Side-chain replacements in a nanobody against a Corallococcus kinase

The target is a serine/threonine protein kinase from Corallococcus, possibly just one domain of it: MTPPPSANAPPAPPVEDAAKAVGTLQVSAIPYATVFLGAKRLGDVQGRTSFKVAPGTYTLQFQHPAGSRTYTVVVPANGTVTQDFRAPKSR

The starting nanobody, numbered sequentially along its chain, is: QVQLQESGGGLVQPGGSLRLSCAASGDLSSLKLVGWYRQAPGHQRELVAVKVSGGAGRYTESVKGRFTISRDNARKMVYLQMNSLKPEDTAVYYCNAALTYSMSDDGDGDDYWGQGTQVTVSS

Every structure and every effect on binding described here comes from computation, not from an experiment.

Q: Would the nanobody replacements Leu33Met and Asp105Gly tighten or loosen the grip on the target?

A: Loosen it, the prediction says. In the parent, meaning the best design so far, Leu33 of CDR1 rests against the target's Val74. Asp105 of CDR3 makes a backbone-to-backbone hydrogen bond with the target's Thr70, lies against Thr70 and Tyr71, and hydrogen-bonds to Thr72. The mutant cannot be placed reliably on the target. Glycine removes a side chain and makes the backbone more flexible, which may unsettle the pairing, but methionine could share the blame.

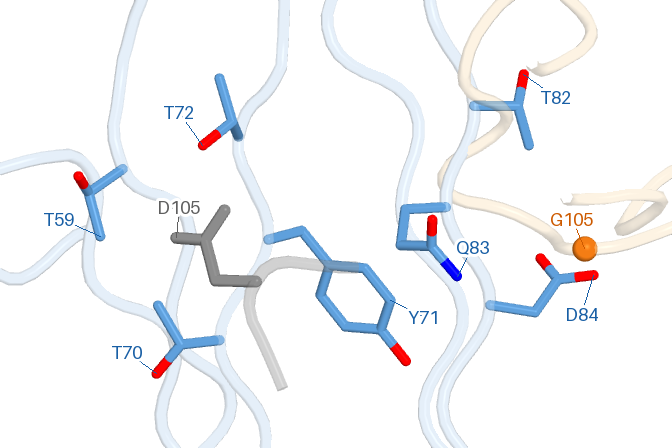
Asp105Gly, overlaid on the parent's pose near the target's Thr70, Tyr71 and Thr72, with the old side chain gray, the new one orange and target residues blue. The close-ups each come from a single predicted structure, whose polar contacts are dashed; the text goes by what most predictions agree on, which may be fewer bonds.

Q: Assuming a mutant with Ser102Ala and Asp106Phe were built, would it beat the parent at binding the target?

A: Probably not; it is predicted to fall short. In the parent's CDR3, Ser102 hydrogen-bonds to the target's Gln83, while Asp106 only grazes the target's Arg69 and Thr70. No dependable binding arrangement emerges for the mutant. Alanine cannot make the serine's bond, and phenylalanine puts a bulky, uncharged ring near a positive arginine. Either could be responsible.

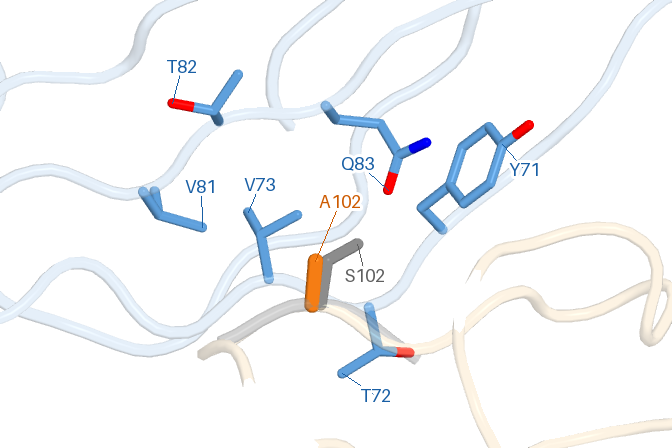
Ser102Ala, with the target's Tyr71, Val73 and Gln83.

Q: In which direction do Tyr101Gly and Asp108Ala push binding?

A: Downward, as modelled. Tyr101 of CDR3 pairs its backbone with the target's Val74 and lays its side chain over Val74, Pro76 and Val81, a hydrophobic patch. Asp108, further along the loop, forms a salt bridge with the target's Arg69. The mutant gives up both the ring and the charge, and its position on the target becomes uncertain. The two effects cannot be separated.

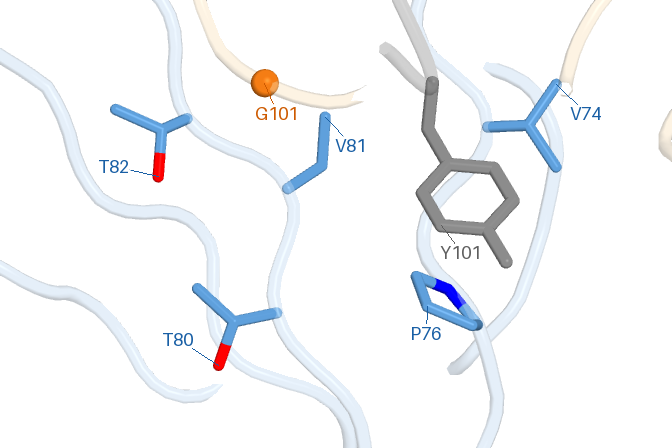
Tyr101Gly, overlaid on the parent's pose beside the target's Val74, Pro76 and Val81.

Q: How, does the Ala98Ser mutant fare against the target compared with the parent?

A: It is predicted to fare better. Position 98, at the base of CDR3, has no lasting contact with the target as either alanine or serine. Elsewhere, however, the nanobody's framework residue Tyr37 gains a hydrogen bond to the target's Thr72. The added hydroxyl may act indirectly, by adjusting how the loop and framework sit together. This mutant becomes the parent.

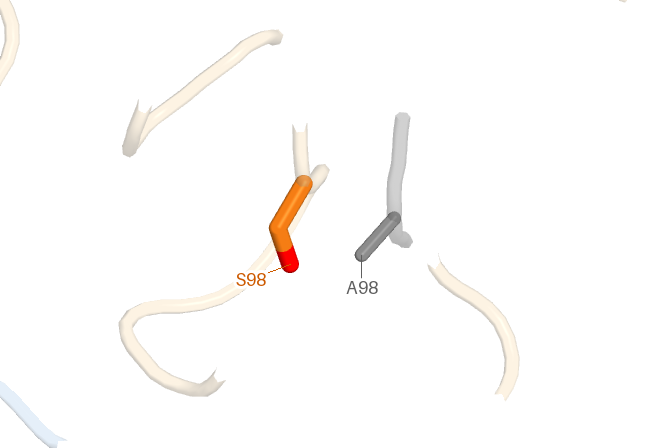
Ala98Ser, with no target residue near enough to be drawn.

Q: Would Tyr101Pro with Asp105Ala tighten or loosen the hold?

A: Loosen it greatly, by the calculation. The nanobody's positions 101 and 105 pair their backbones with the target's Val74 and Thr70, like one strand lying along another. Proline has no amide hydrogen and fits poorly in such a strand, and it offers the hydrophobic patch less than tyrosine does. Alanine cannot keep the aspartate's side-chain bonding to the target's Thr72. These are plausible reasons why the mutant finds no convincing fit, though neither is tested alone.

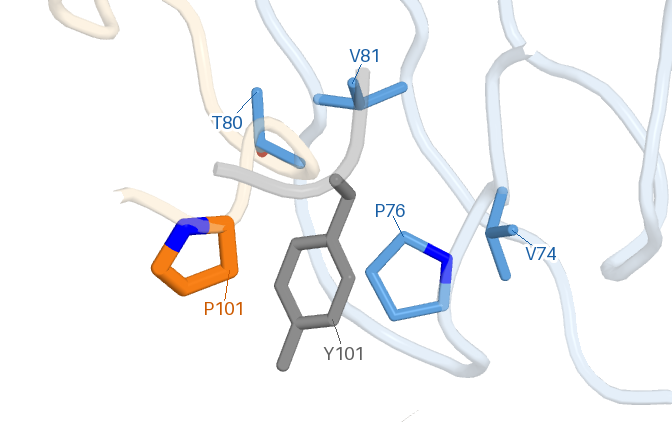
Tyr101Pro, overlaid on the parent's pose near the target's Val74, Pro76 and Val81.

Q: If Ser104Pro were made, would it outdo the parent?

A: Probably not; it is expected to fall far short. Ser104 sits against the target's Tyr71, between nanobody residues 103 and 105, whose backbones bond to the target's Thr72 and Thr70. This replacement alone leaves the complex without a trustworthy model. Proline restricts the backbone, so it probably distorts the middle of the paired stretch.

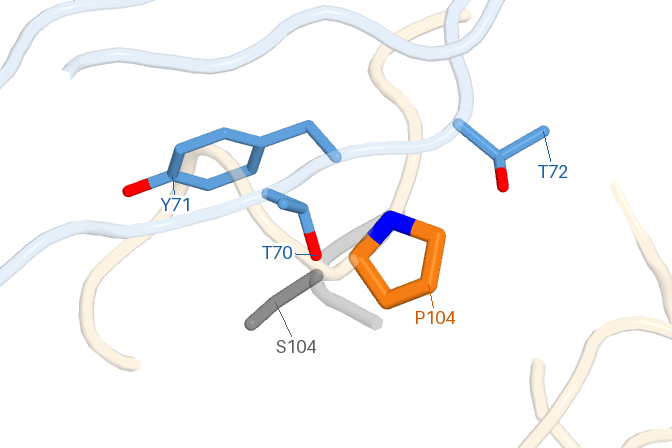
Ser104Pro, overlaid on the parent's pose alongside the target's Thr70, Tyr71 and Thr72.

Q: Which way do Arg58Tyr and Tyr101Gln move binding?

A: Steeply downward, in the prediction. Arg58 of CDR2 only brushes the target's Thr57, whereas Tyr101 covers the target's hydrophobic patch. The mutant has no well-defined placement. Glutamine is fairly long, but its polar tip is a poor match for valine and proline side chains. That is a likely cause, although the new ring at 58 may contribute.

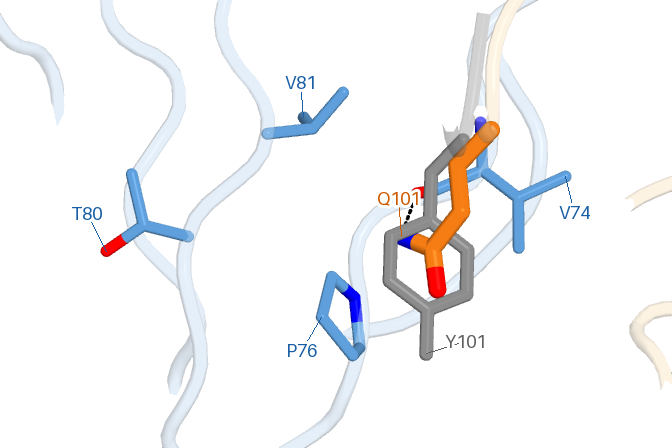
Tyr101Gln, with the target's Val74, Pro76 and Val81.

Q: How does Asp106Glu compare with the parent against the target?

A: It is computed to fare about equally. Glutamate keeps the negative charge and reaches one carbon further, so the nanobody's faint touch on the target's Arg69 and Thr70 becomes real packing against Arg69. Meanwhile Val52 of CDR2 loses its contact with the target's Val74, which may offset the gain. The parent stays as it is.

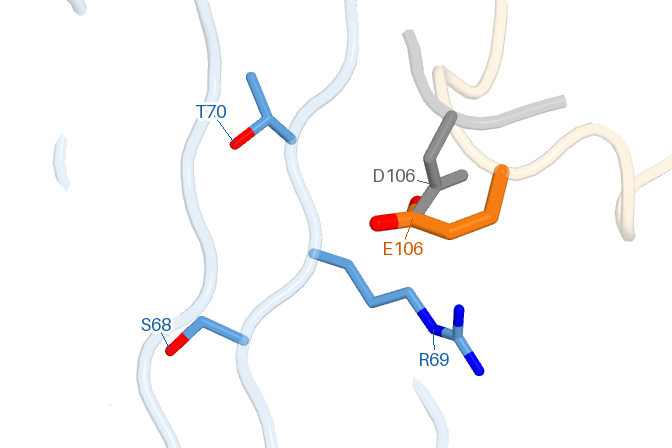
Asp106Glu, with the target's Ser68, Arg69 and Thr70.

Q: Would Leu33Glu and Asp108Ser strengthen or weaken the grip?

A: Weaken it severely, the modelling suggests. The nanobody's Leu33 gives the target's Val74 a nonpolar neighbour, and glutamate would put a charge there, which is costly to shield from water. Serine at 108 gives up the salt bridge to the target's Arg69. The mutant does not settle into a credible complex, and the loss cannot be assigned to one replacement.

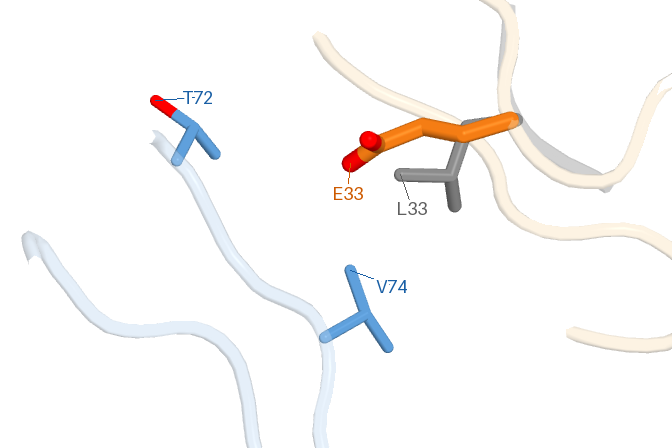
Leu33Glu, overlaid on the parent's pose near the target's Thr72 and Val74.

Q: Supposing a mutant carried Val52Leu and Tyr101Ser, would it bind better than the parent?

A: Probably not; the prediction puts it far behind. Both nanobody residues lean on the target's Val74 in the parent, and how the mutant would dock is unresolved. Serine is small and polar, so it would leave the patch of Val74, Pro76 and Val81 largely uncovered. The larger leucine at 52 might also crowd the site.

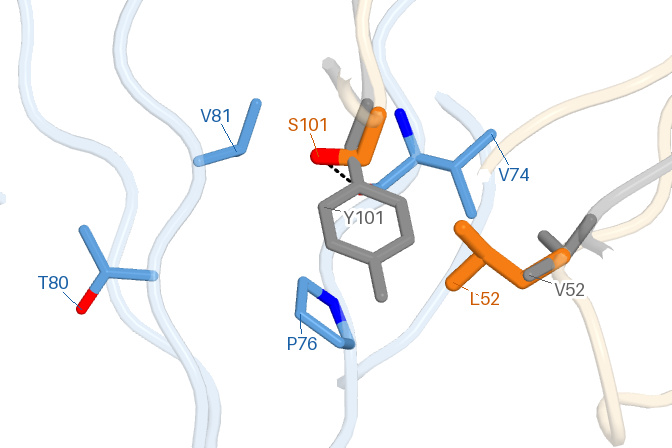
Tyr101Ser and Val52Leu, with the target's Val74, Pro76 and Val81.

Q: In which direction do Ser104Glu and Asp106Glu send binding?

A: Sharply downward, as computed. The parent has Ser104 against the target's Tyr71 and Asp106 just within reach of Arg69 and Thr70, while the mutant yields no reliable pose. Asp106Glu alone makes little difference in this same parent, so suspicion falls on Ser104Glu. A long, charged side chain may fit badly beside the tyrosine ring, particularly in an already acidic loop.

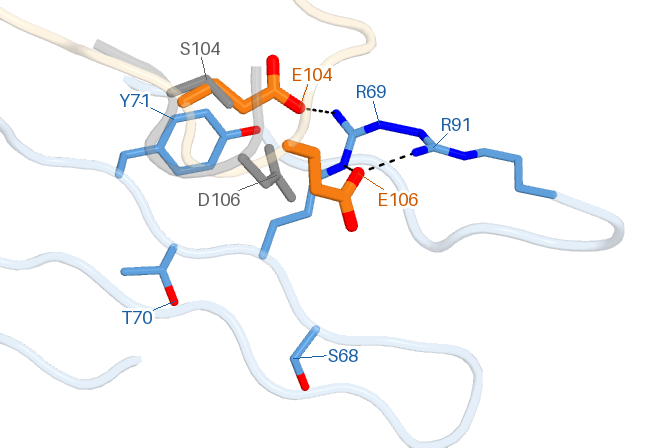
Ser104Glu and Asp106Glu, with the target's Arg69, Thr70 and Tyr71.

Q: Briefly, how does Tyr101Leu fare relative to the parent?

A: About equally, according to the model. Leucine keeps the backbone hydrogen bond with the target's Val74 and still covers Pro76 and Val81, though it no longer packs against Val74. The position therefore seems to need hydrophobic bulk more than an aromatic ring. That fits the losses seen with glycine, proline, glutamine and serine, although each of those came with a second replacement. The parent keeps its tyrosine.

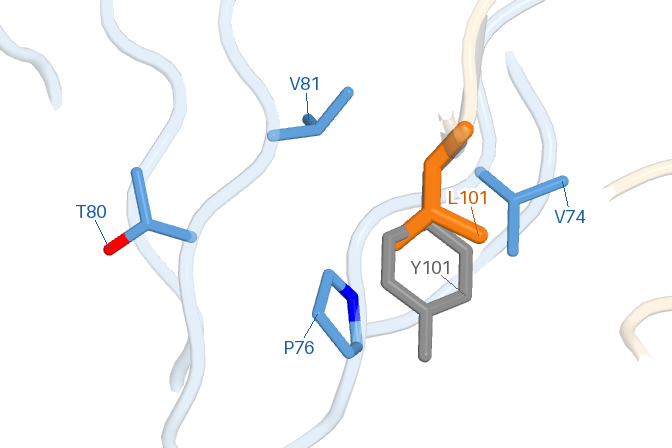
Tyr101Leu, with the target's Val74, Pro76 and Val81.

Q: Would Arg58Thr, Met103Ile and Asp106Glu together tighten or loosen the grip?

A: Tighten it, the prediction says. Where the nanobody's Arg58 hardly met the target's Thr57, the compact Thr58 nestles against it and forms a hydrogen bond. Ile103 loses methionine's packing against the target's Thr72 but keeps the backbone bond, and its branched side chain generally suits a strand. Glu106 lies along the target's Arg69 and hydrogen-bonds to the backbone of Thr70. Since Asp106Glu alone is about neutral, the gain probably needs at least one of the other two. All three pass into the new parent.

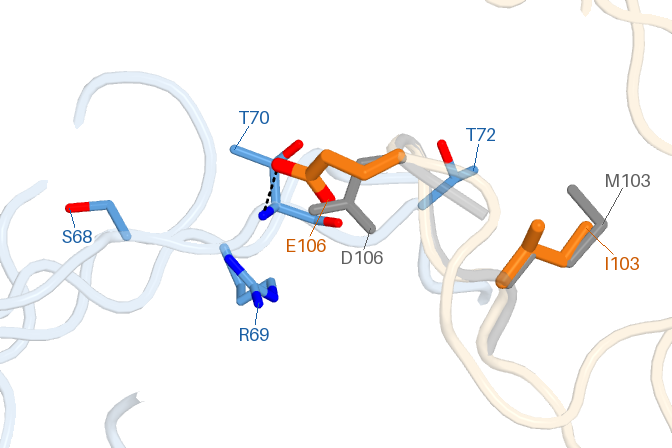
Asp106Glu and Met103Ile, with the target's Arg69, Thr70 and Thr72.

Q: If a mutant with Ser102Val and Asp105Leu were built, would it beat the parent?

A: Most likely yes, going by the computation. The nanobody's Val102 trades serine's hydrogen bond to the target's Gln83 for packing against Tyr71 and Val73. Leu105 gives up aspartate's side-chain hydrogen bonds to the target's Thr70 and Thr72, yet keeps the backbone bond with Thr70 and still lies against Thr70 and Tyr71. The nanobody's Tyr101 also regains packing against the target's Val74.

Those polar side-chain bonds thus appear dispensable when nonpolar bulk takes their place, bulk that alanine at 102 and glycine or alanine at 105 did not supply. The credit belongs to the pair, and both are carried forward.

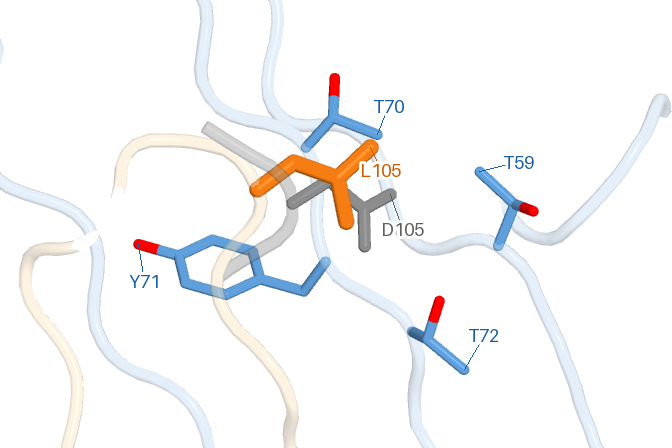
Asp105Leu, with the target's Thr70, Tyr71 and Thr72.

Q: Which way do Val34Thr and Gly57Ala push binding?

A: Upward, as modelled. Neither the nanobody's position 34 in CDR1 nor its position 57 in CDR2 touches the target consistently, before or after. The nanobody's Val52 even loses its contact with the target's Val74, so the contacts do not explain the gain. This mutant becomes the parent.

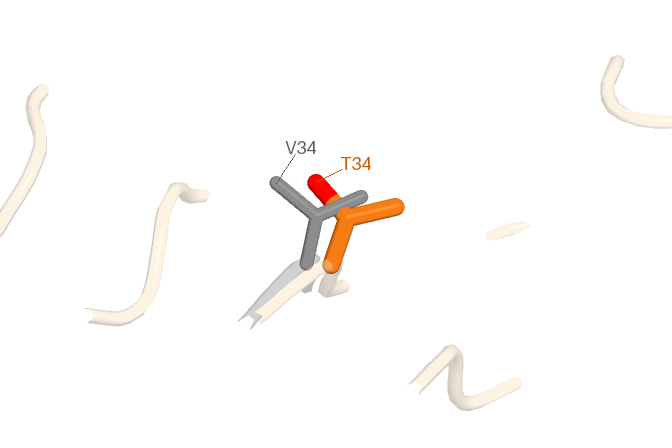
Val34Thr, with no target residue close enough to appear.

Q: How does a mutant with Leu31Met and Asp108Gly fare against the parent?

A: It is predicted to fare better. The nanobody's position 31, in CDR1, makes no steady contact as leucine or methionine. Gly108 gives up the salt bridge with the target's Arg69 and forms nothing in its place, so the contacts offer no reason for the improvement. The bridge is evidently not essential here, perhaps because Glu106 now sits beside Arg69. The earlier losses involving alanine or serine at 108 may have come from their partner replacements. Both changes are kept.

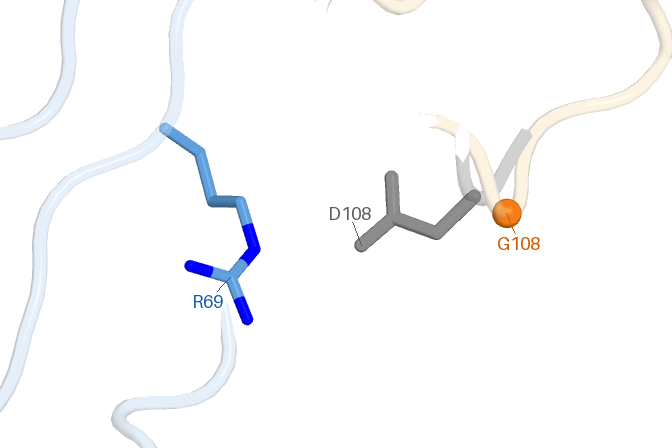
Asp108Gly, with the target's Arg69.

This last mutant is the best overall, with a confidently modelled interface and far better predicted binding than the start: QVQLQESGGGLVQPGGSLRLSCAASGDLSSMKLTGWYRQAPGHQRELVAVKVSGGAATYTESVKGRFTISRDNARKMVYLQMNSLKPEDTAVYYCNASLTYVISLEGGGDDYWGQGTQVTVSS

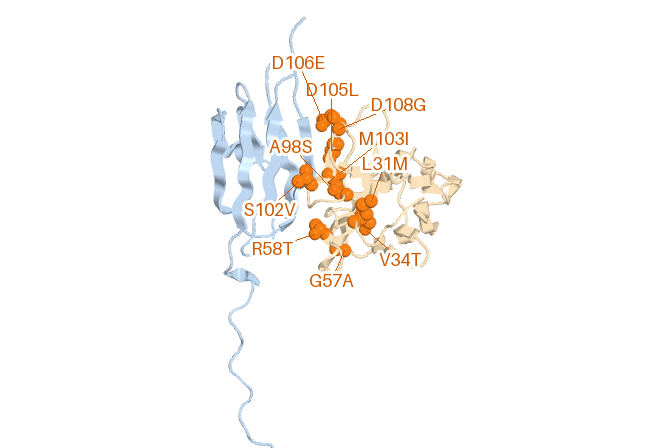
The whole final complex, with the target pale blue, the nanobody pale orange and the side chains that differ from the start as orange spheres.

The predictions favor a binder that runs CDR3 along the target's strand from Arg69 to Val74, with the backbones of nanobody residues 101, 103 and 105 bonded to the target's Val74, Thr72 and Thr70. They favor a large hydrophobic side chain, tyrosine or leucine, at 101. Valine at 102 and leucine at 105 together suit the surface around the target's Tyr71, with isoleucine at 103 and a small serine at 104. Around this core, the nanobody's nonpolar Leu33 and Val52 meet the target's Val74, Tyr37 and Thr58 hydrogen-bond to the target's Thr72 and Thr57, and Glu106 lies against the target's Arg69. Serine at 98 appears to help indirectly, and the salt bridge from 108 can be spared.

The predictions most clearly disfavor proline or glutamate at 104. With less certainty, since these came in pairs, they also disfavor small or polar residues and proline at 101, glycine or alanine at 105, and a charge at 33.